# Fitting a nanobody to the RQC P-site tRNA stabilizing factor

How can a binder cover greasy side chains while accommodating the charged ones beside them? That is the problem at this site on the RQC P-site tRNA stabilizing factor from Eubacteriales, where lysines and arginines lie among aromatic and aliphatic residues. Every effect described here comes from computer-modelled structures and their evaluation, and none has been tested in the laboratory.

Target sequence: MRLDKWLKVSRLIKRRTVANEACDNGRITVGGRVVKASYEVKVGDILEMKFGEKTFRVEVLSTADIVGKADASAMYQQL

Starting nanobody: QVQLQESGGGLVQAGGSLRLSCAASGNIVSKYAMGWYRQAPGKEREFVAAIFVSGIILYADSVKGRFTISRDNAKNTVYLQMNSLKPEDTAVYYCASIFSDYWGQGTQVTVSS

Modelled complex:
């Protein structure tokens, strides 16, 4: 699943166009590397977003395409 | 076009409180992760706080426990309650969308000794 789609499906970023912009602006890293919106997300990936000294980190738990609203938070674990 | 307008800045004595508001054009506060940044004279703009659409909240360590971010989706407004203010909190405070690079004009907060 593309990263921009995964961010939308997981509801971390509600709109896919916003998720695409976040990736294109270099806001998201995996394994210390900036990743593009087309990055293929894998279970076990650690996604990071830096906000100054604060780093928001999530582990990918699922890449299922069809998830109910109540299940979206189960697609990741905040670290 | 998304427009963000901050208000509530001003001069306050150390130990005091201020509440900043960020009014957004359109219905974006419920759709975007929103946040506050600040820039003191001669320093880089720094992160203060963020609130995600999911309700996840993040604070910079320097403000944690003193500042509270919140939102009112019905009013399309984001707030920053600033308590126990210090002279080091003196800055222009900017409201922003976290991932979409929309920025307000800024509001000055000055904390005197």
């Amino acid at each position: 699943m593309r990263l921009d789609k995964w961010l939308k499906v997981s509801r971390l970023i509600k709109r896919r166009t916003v998720a695409n912009e976040a990736c294109d602006n270099g806001r998201i890293t995996v394994g210390g590397r900036v990743v593009k919106a087309s990055y293929e997300v894998k279970v076990g990936d650690i996604l990071e977003m830096k906000f100054g000294e604060k780093t928001f980190r999530v582990e990918v738990l699922s890449t299922a395409d069809i998830v109910g609203k109540a299940d979206a938070s189960a697609m990741y674990q905040q670290l | 076009q998304v427009q963000l307008q901050e208000s509530g800045g001003g001069l306050v004595q150390a130990g005091g409180s201020l509440r900043l508001s960020c009014a957004a054009s359109g219905n974006i506060v419920s759709k975007y992760a929103m946040g506050w940044y600040r820039q003191a004279p001669g320093k880089e703009r720094e992160f203060v706080a963020a609130i995600f659409v999911s309700g996840i909240i993040l604070y910079a360590d320097s403000v944690k426990g003193r500042f509270t971010i919140s939102r009112d989706n019905a009013k399309n407004t984001v707030y920053l309650q600033m308590n126990s203010l210090k002279p080091e909190d003196t800055a222009v405070y900017y409201c922003a969308s976290i991932f979409s690079d929309y920025w307000g004009q800024g509001t000055q907060v000055t904390v005197s000794s």

Residues are numbered sequentially along each chain, without an antibody numbering scheme. All mutations are in the nanobody, whose binding loops are CDR1, CDR2 and CDR3. Each variant is built on and compared with the reference, the best design so far, and its mutations are kept only if it ranks higher.

## p.Ile98Asp

What follows when an acid replaces this CDR3 isoleucine?

Prediction: The mutation is strongly deleterious. Ile98 rests against target Phe51 and makes a backbone hydrogen bond to target Arg27. The variant cannot be placed reliably on the target, so its contacts are unknown, but burying a charge against an aromatic ring is plausibly costly.

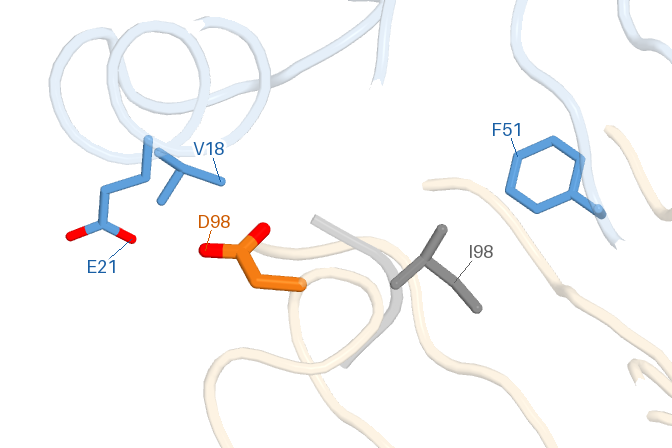
The p.Ile98Asp variant laid onto the reference pose near Val18, Glu21 and Phe51, with the old side chain gray, the new one orange and target residues blue. Only one of the repeated predictions is pictured each time, with dashes for its possible hydrogen bonds; the text follows the consensus of the predictions, so the two can differ.

## p.Lys31Asp

How does reversing this CDR1 charge affect the complex?

Prediction: It greatly stabilizes the complex, and the variant becomes the reference. Lys31 holds a positive charge near target Arg15, whereas Asp31 lies against target Lys14 and Arg15 and forms salt bridges with them. Turning repulsion into attraction probably explains the gain.

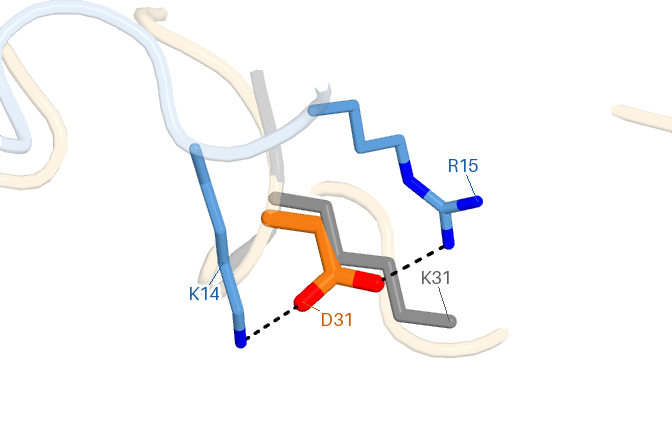
The p.Lys31Asp mutation with target Lys14 and Arg15.

## p.Asp31Glu

Does the length of the acid matter?

Prediction: The change is neutral, so Asp31 stays. Glu31 keeps the salt bridges to target Lys14 and Arg15, although it no longer packs against Arg15. Charge seems to count for more than exact reach.

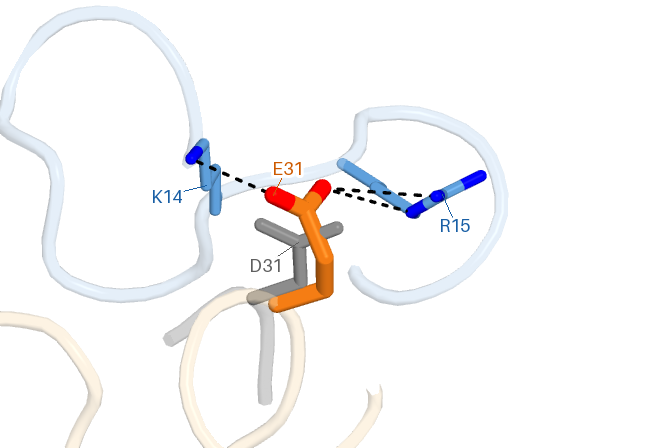
The p.Asp31Glu mutation with target Lys14 and Arg15.

## p.Phe99Thr

What happens with a small polar residue at this CDR3 position?

Prediction: The variant ranks far lower. Phe99 nestles among target Ile13, Ala22, Met49 and Phe51, of which Thr99 reaches only Ala22. New polar contacts elsewhere, including a salt bridge from binder Asp101 to target Arg27, apparently cannot make up for the vacated hydrophobic pocket.

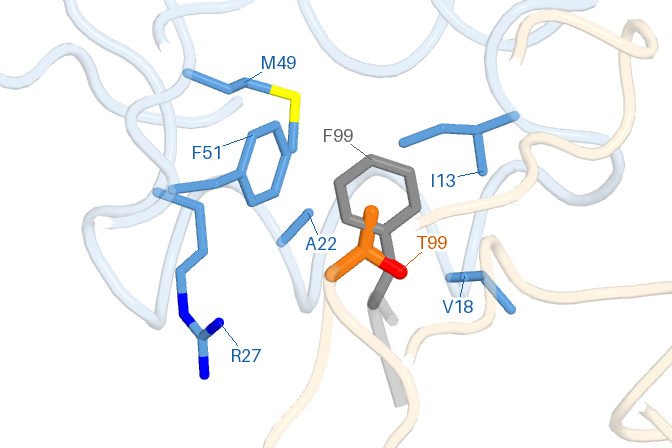
The p.Phe99Thr mutation among target Ile13, Ala22, Met49 and Phe51.

## p.Ser30Lys

What does an added positive charge in CDR1 do?

Prediction: The ranking is essentially unchanged. Ser30 only grazes target Lys14, and Lys30 brings a like charge near it. A flexible side chain at the rim may keep that repulsion small by remaining in water.

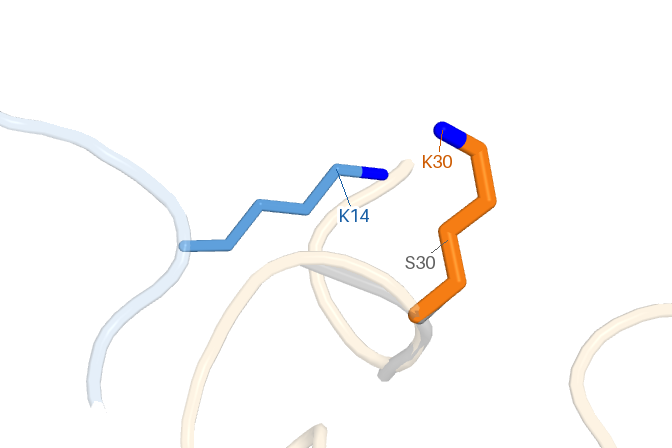
The p.Ser30Lys mutation beside target Lys14.

## p.Ser54Gln

How does a longer polar side chain fare in CDR2?

Prediction: It is neutral. Ser54 skims target Arg11, Leu12 and Tyr76, while Gln54 settles against Leu12. Perhaps the added contact only repays the cost of restraining a flexible, polar side chain.

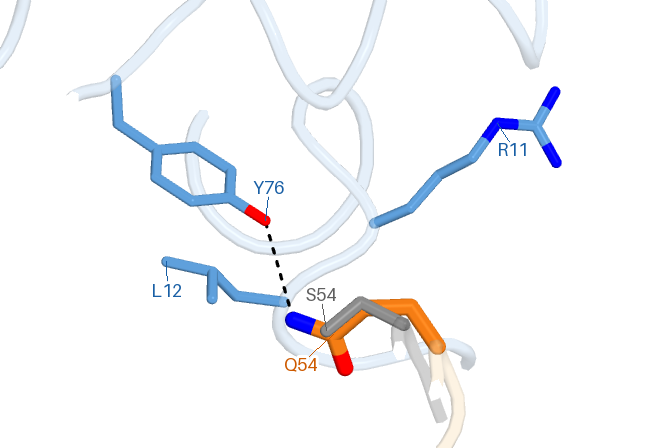
The p.Ser54Gln mutation near target Arg11, Leu12 and Tyr76.

## p.Ile56Thr

What is the effect of threonine in place of this CDR2 isoleucine?

Prediction: Modelled binding is sharply diminished. Ile56 leans on target Phe56 and Tyr76, and Thr56 retains only Phe56. Both side chains are branched, but threonine is smaller and bears a hydroxyl, which probably suits this aromatic surface poorly.

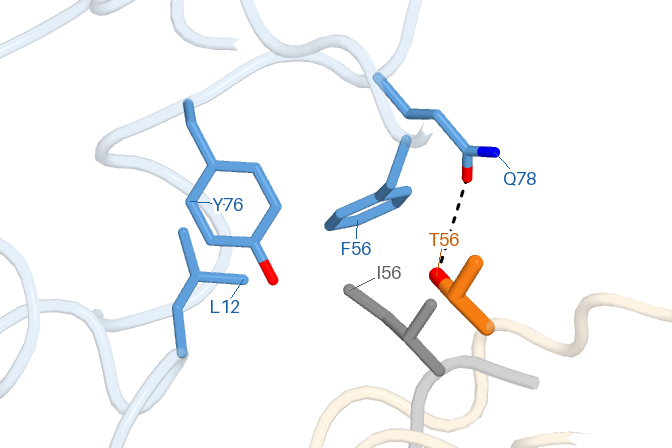
The p.Ile56Thr mutation near target Leu12, Phe56, Tyr76 and Gln78.

## p.Asp31Ser

How does a hydroxyl compare with the carboxylate in CDR1?

Prediction: The variant ranks lower. Ser31 still touches target Arg15 and hydrogen-bonds to it, but the salt bridges of Asp31 to target Lys14 and Arg15 are gone. An uncharged partner appears to serve this basic patch less well.

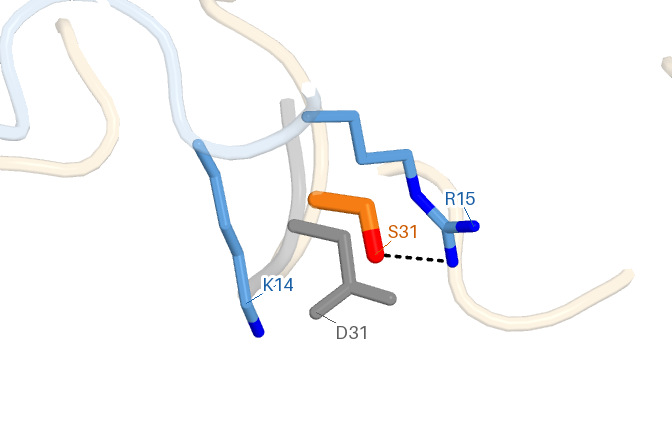
The p.Asp31Ser mutation with target Lys14 and Arg15.

## p.Ser30Thr

Does an extra methyl group register here?

Prediction: It makes no appreciable difference. Like serine, Thr30 hardly reaches target Lys14. Together with the lysine variant, this suggests a tolerant position at the edge of the interface.

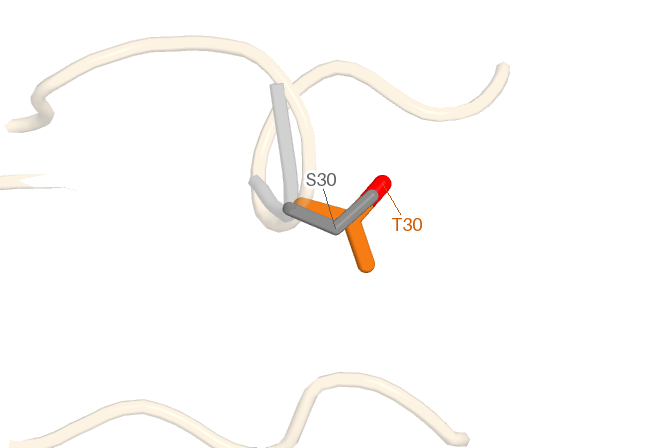
The p.Ser30Thr mutation, with no target residue close enough to be drawn.

## p.Val53Pro

What does proline do at this point in CDR2?

Prediction: It destabilizes the complex. Valine and proline both sit against target Lys14, so the local contacts do not explain the result. Proline's constrained backbone may disturb neighboring loops, as binder Tyr32 loses its contact with target Arg15.

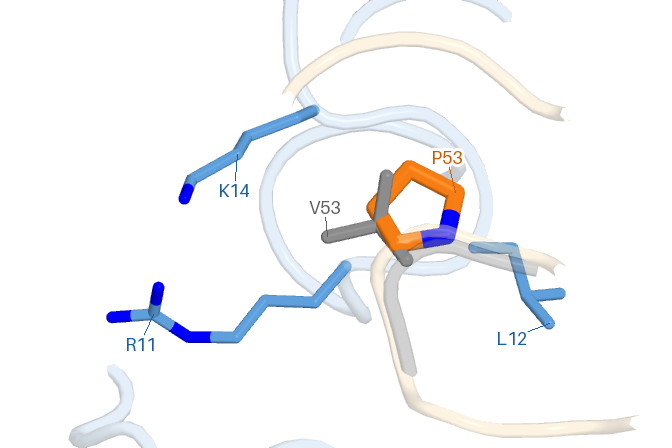
The p.Val53Pro mutation near target Arg11, Leu12 and Lys14.

## p.Phe99Ile

How does a branched aliphatic residue compare with the CDR3 ring?

Prediction: The substitution is highly deleterious. Ile99 keeps the contacts with target Ile13 and Ala22 but misses Met49 and Phe51. Hydrophobicity alone seems insufficient without the reach and shape of phenylalanine.

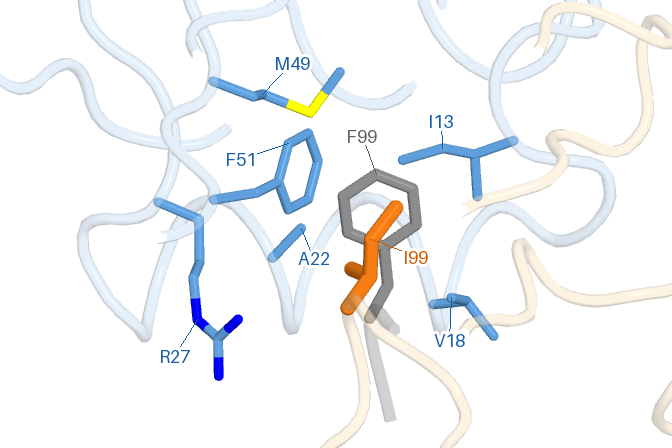
The p.Phe99Ile mutation among target Ile13, Ala22, Met49 and Phe51.

## p.Ser100Phe

What comes of a second phenylalanine in CDR3?

Prediction: The variant ranks much lower. Ser100 makes only glancing contact with target Val18 and Glu21, while Phe100 presses against these and Ala22. However, binder Phe99 loses target Phe51, and binder Asp31 and Tyr32 lose packing against target Lys14 and Arg15, respectively. The added bulk may pry more valuable contacts apart.

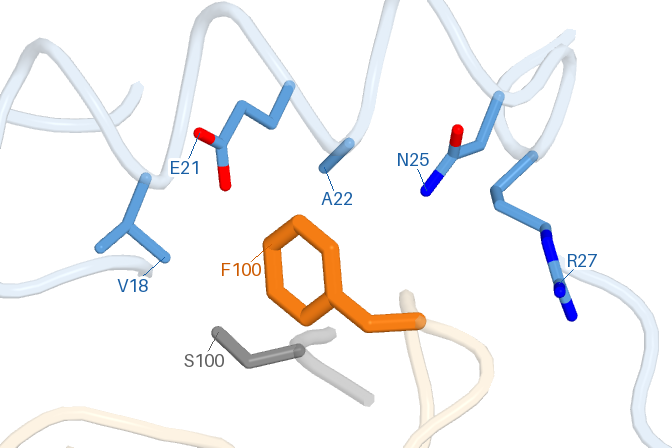
The p.Ser100Phe mutation beside target Val18, Glu21 and Ala22.

## p.Asp31Ile

How does a hydrocarbon side chain fare in place of the CDR1 acid?

Prediction: It is expected to diminish binding. Ile31 lies against target Arg15 but cannot reproduce the salt bridges to target Lys14 and Arg15. As with serine, the missing negative charge is the likely cause.

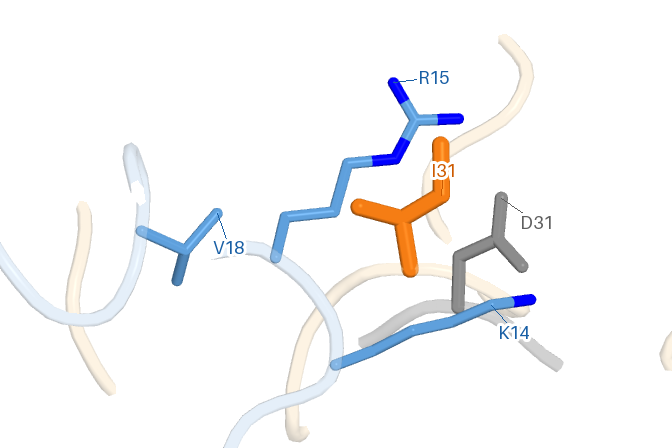
The p.Asp31Ile mutation near target Lys14, Arg15 and Val18.

## p.Ser30Gln, p.Tyr59Trp and p.Ile98Gln

What happens when all three loops change together?

Prediction: The complex is greatly destabilized. Gln30 remains marginal to target Lys14, and Trp59 gives up tyrosine's faint contact with target Lys54. Gln98 still meets target Phe51, but the backbone hydrogen bond to target Arg27 disappears. The nanobody also shifts, bringing its Ala33 and Tyr37 onto Phe51 as its Phe47 leaves. Polarity at position 98 may contribute, as with aspartate, but no mutation is isolated.

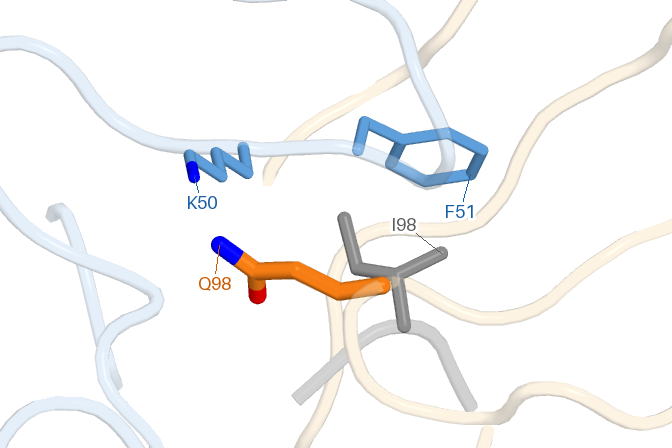
The p.Ile98Gln mutation near target Lys50 and Phe51.

## p.Phe99Met

How does a long, flexible side chain compare with the ring?

Prediction: This variant falls far below the reference. Met99 reaches target Ile13, Ala22 and Met49 and adds a backbone hydrogen bond to target Asn25, yet misses Phe51. Threonine and isoleucine also lose that contact, which suggests that aromatic packing against target Phe51 matters.

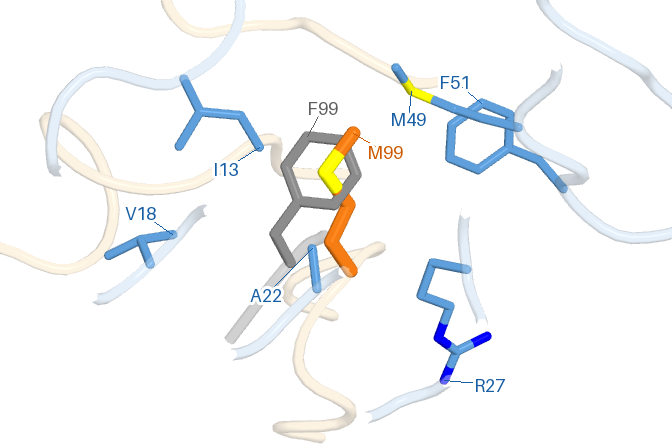
The p.Phe99Met mutation among target Ile13, Ala22, Met49 and Phe51.

## p.Ser54Val

What does a compact nonpolar residue do at this CDR2 position?

Prediction: It is beneficial, and Val54 joins Asp31 in the reference. Where serine only brushes the surface, valine packs against target Arg11, plausibly along its hydrocarbon stem and at less cost than a flexible, polar glutamine. Binder Phe47 loses target Lys54 and binder Ile56 loses target Tyr76, so those contacts appear dispensable.

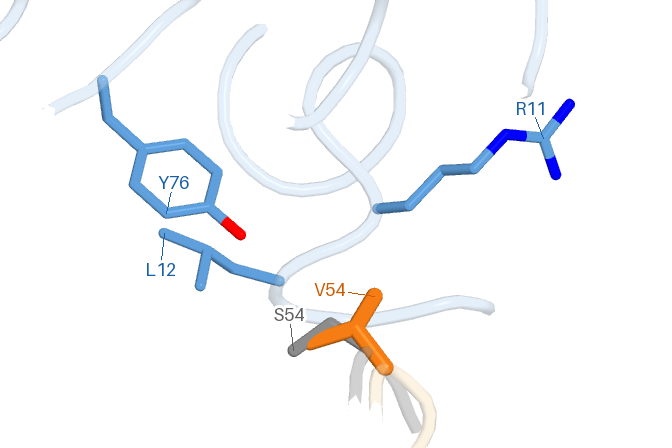
The p.Ser54Val mutation near target Arg11, Leu12 and Tyr76.

## p.Tyr32Trp, p.Val54Leu and p.Ile56Phe

How does the interface respond to larger side chains in CDR1 and CDR2?

Prediction: The combination is strongly deleterious. Trp32 keeps tyrosine's contact with target Arg15 but loses Val18. Leu54 retains target Arg11 and adds Ser73, while binder position 56 leaves target Phe56 for Tyr76 and Gln78. The extra bulk may draw packing away from the hydrophobic center, although the individual effects cannot be separated.

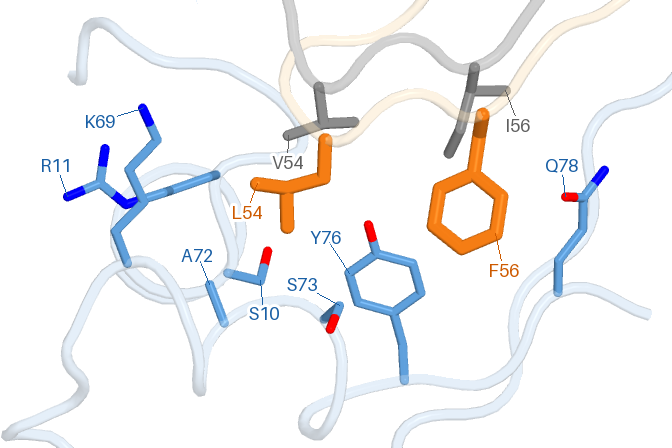
The p.Ile56Phe and p.Val54Leu mutations near target Arg11, Ser73, Tyr76 and Gln78.

## p.Tyr32His, p.Phe52Leu and p.Ile98Val

How does it respond to a smaller side chain in each loop?

Prediction: The combination boosts modelled binding and becomes the reference. His32 keeps target Val18 while releasing Arg15, and Leu52 preserves phenylalanine's contacts with target Phe51 and Phe56. Val98 stays on target Phe51 without the backbone hydrogen bond to Arg27.

Elsewhere, binder Ala50 meets target Phe51, binder Phe47 regains target Lys54, and binder Lys64 no longer sits near that like charge. Binder Phe99 gains a backbone hydrogen bond to target Asn25. Smaller side chains may allow a snugger fit, but no single mutation can take the credit.

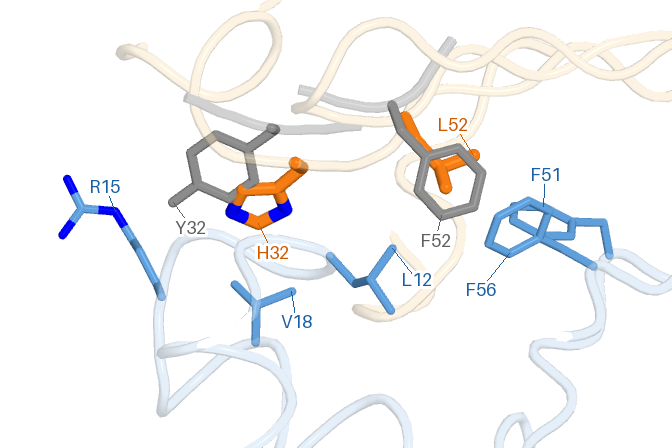
The p.Phe52Leu and p.Tyr32His mutations near target Arg15, Val18, Phe51 and Phe56.

## The resulting design

The best design carries p.Lys31Asp, p.Tyr32His, p.Phe52Leu, p.Ser54Val and p.Ile98Val. It ranks far higher than the starting nanobody, and its interface is predicted with confidence.

Final nanobody: QVQLQESGGGLVQAGGSLRLSCAASGNIVSDHAMGWYRQAPGKEREFVAAILVVGIILYADSVKGRFTISRDNAKNTVYLQMNSLKPEDTAVYYCASVFSDYWGQGTQVTVSS

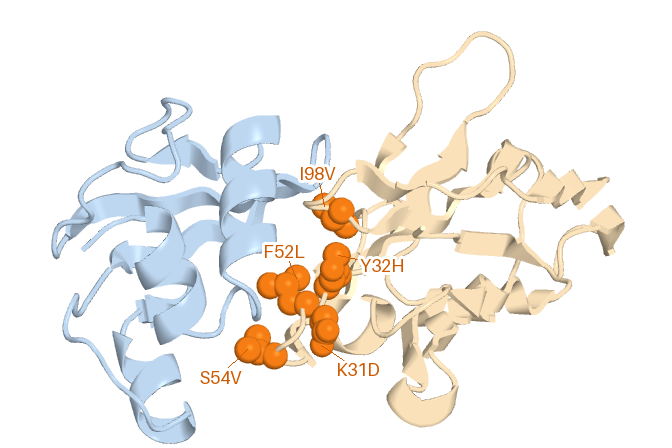
The whole final complex, with the target pale blue, the binder pale orange and side chains that differ from the start shown as orange spheres.

## What this target wants from a binder

The predictions favor a hydrophobic center built around target Phe51 and Phe56. Binder Phe99 fills the pocket lined by target Ile13, Ala22, Met49 and Phe51, and no tested replacement comes close. Aliphatic residues at binder positions 52, 56, 58 and 98 cover the target's rings, helped by framework Tyr37 and Phe47.

Around that center, they favor an acid at binder position 31, either aspartate or glutamate, facing target Lys14 and Arg15, and valines at binder positions 53 and 54 against target Lys14 and Arg11. Binder Ser100 and Asp101 supply polar contacts to target Glu21 and Arg27, while binder position 30 tolerates variation.

They disfavor a positive or uncharged residue at binder position 31, proline at 53, threonine at 56, aspartate at 98 and a bulky ring at 100. Added contacts do not appear to pay when they displace the central packing.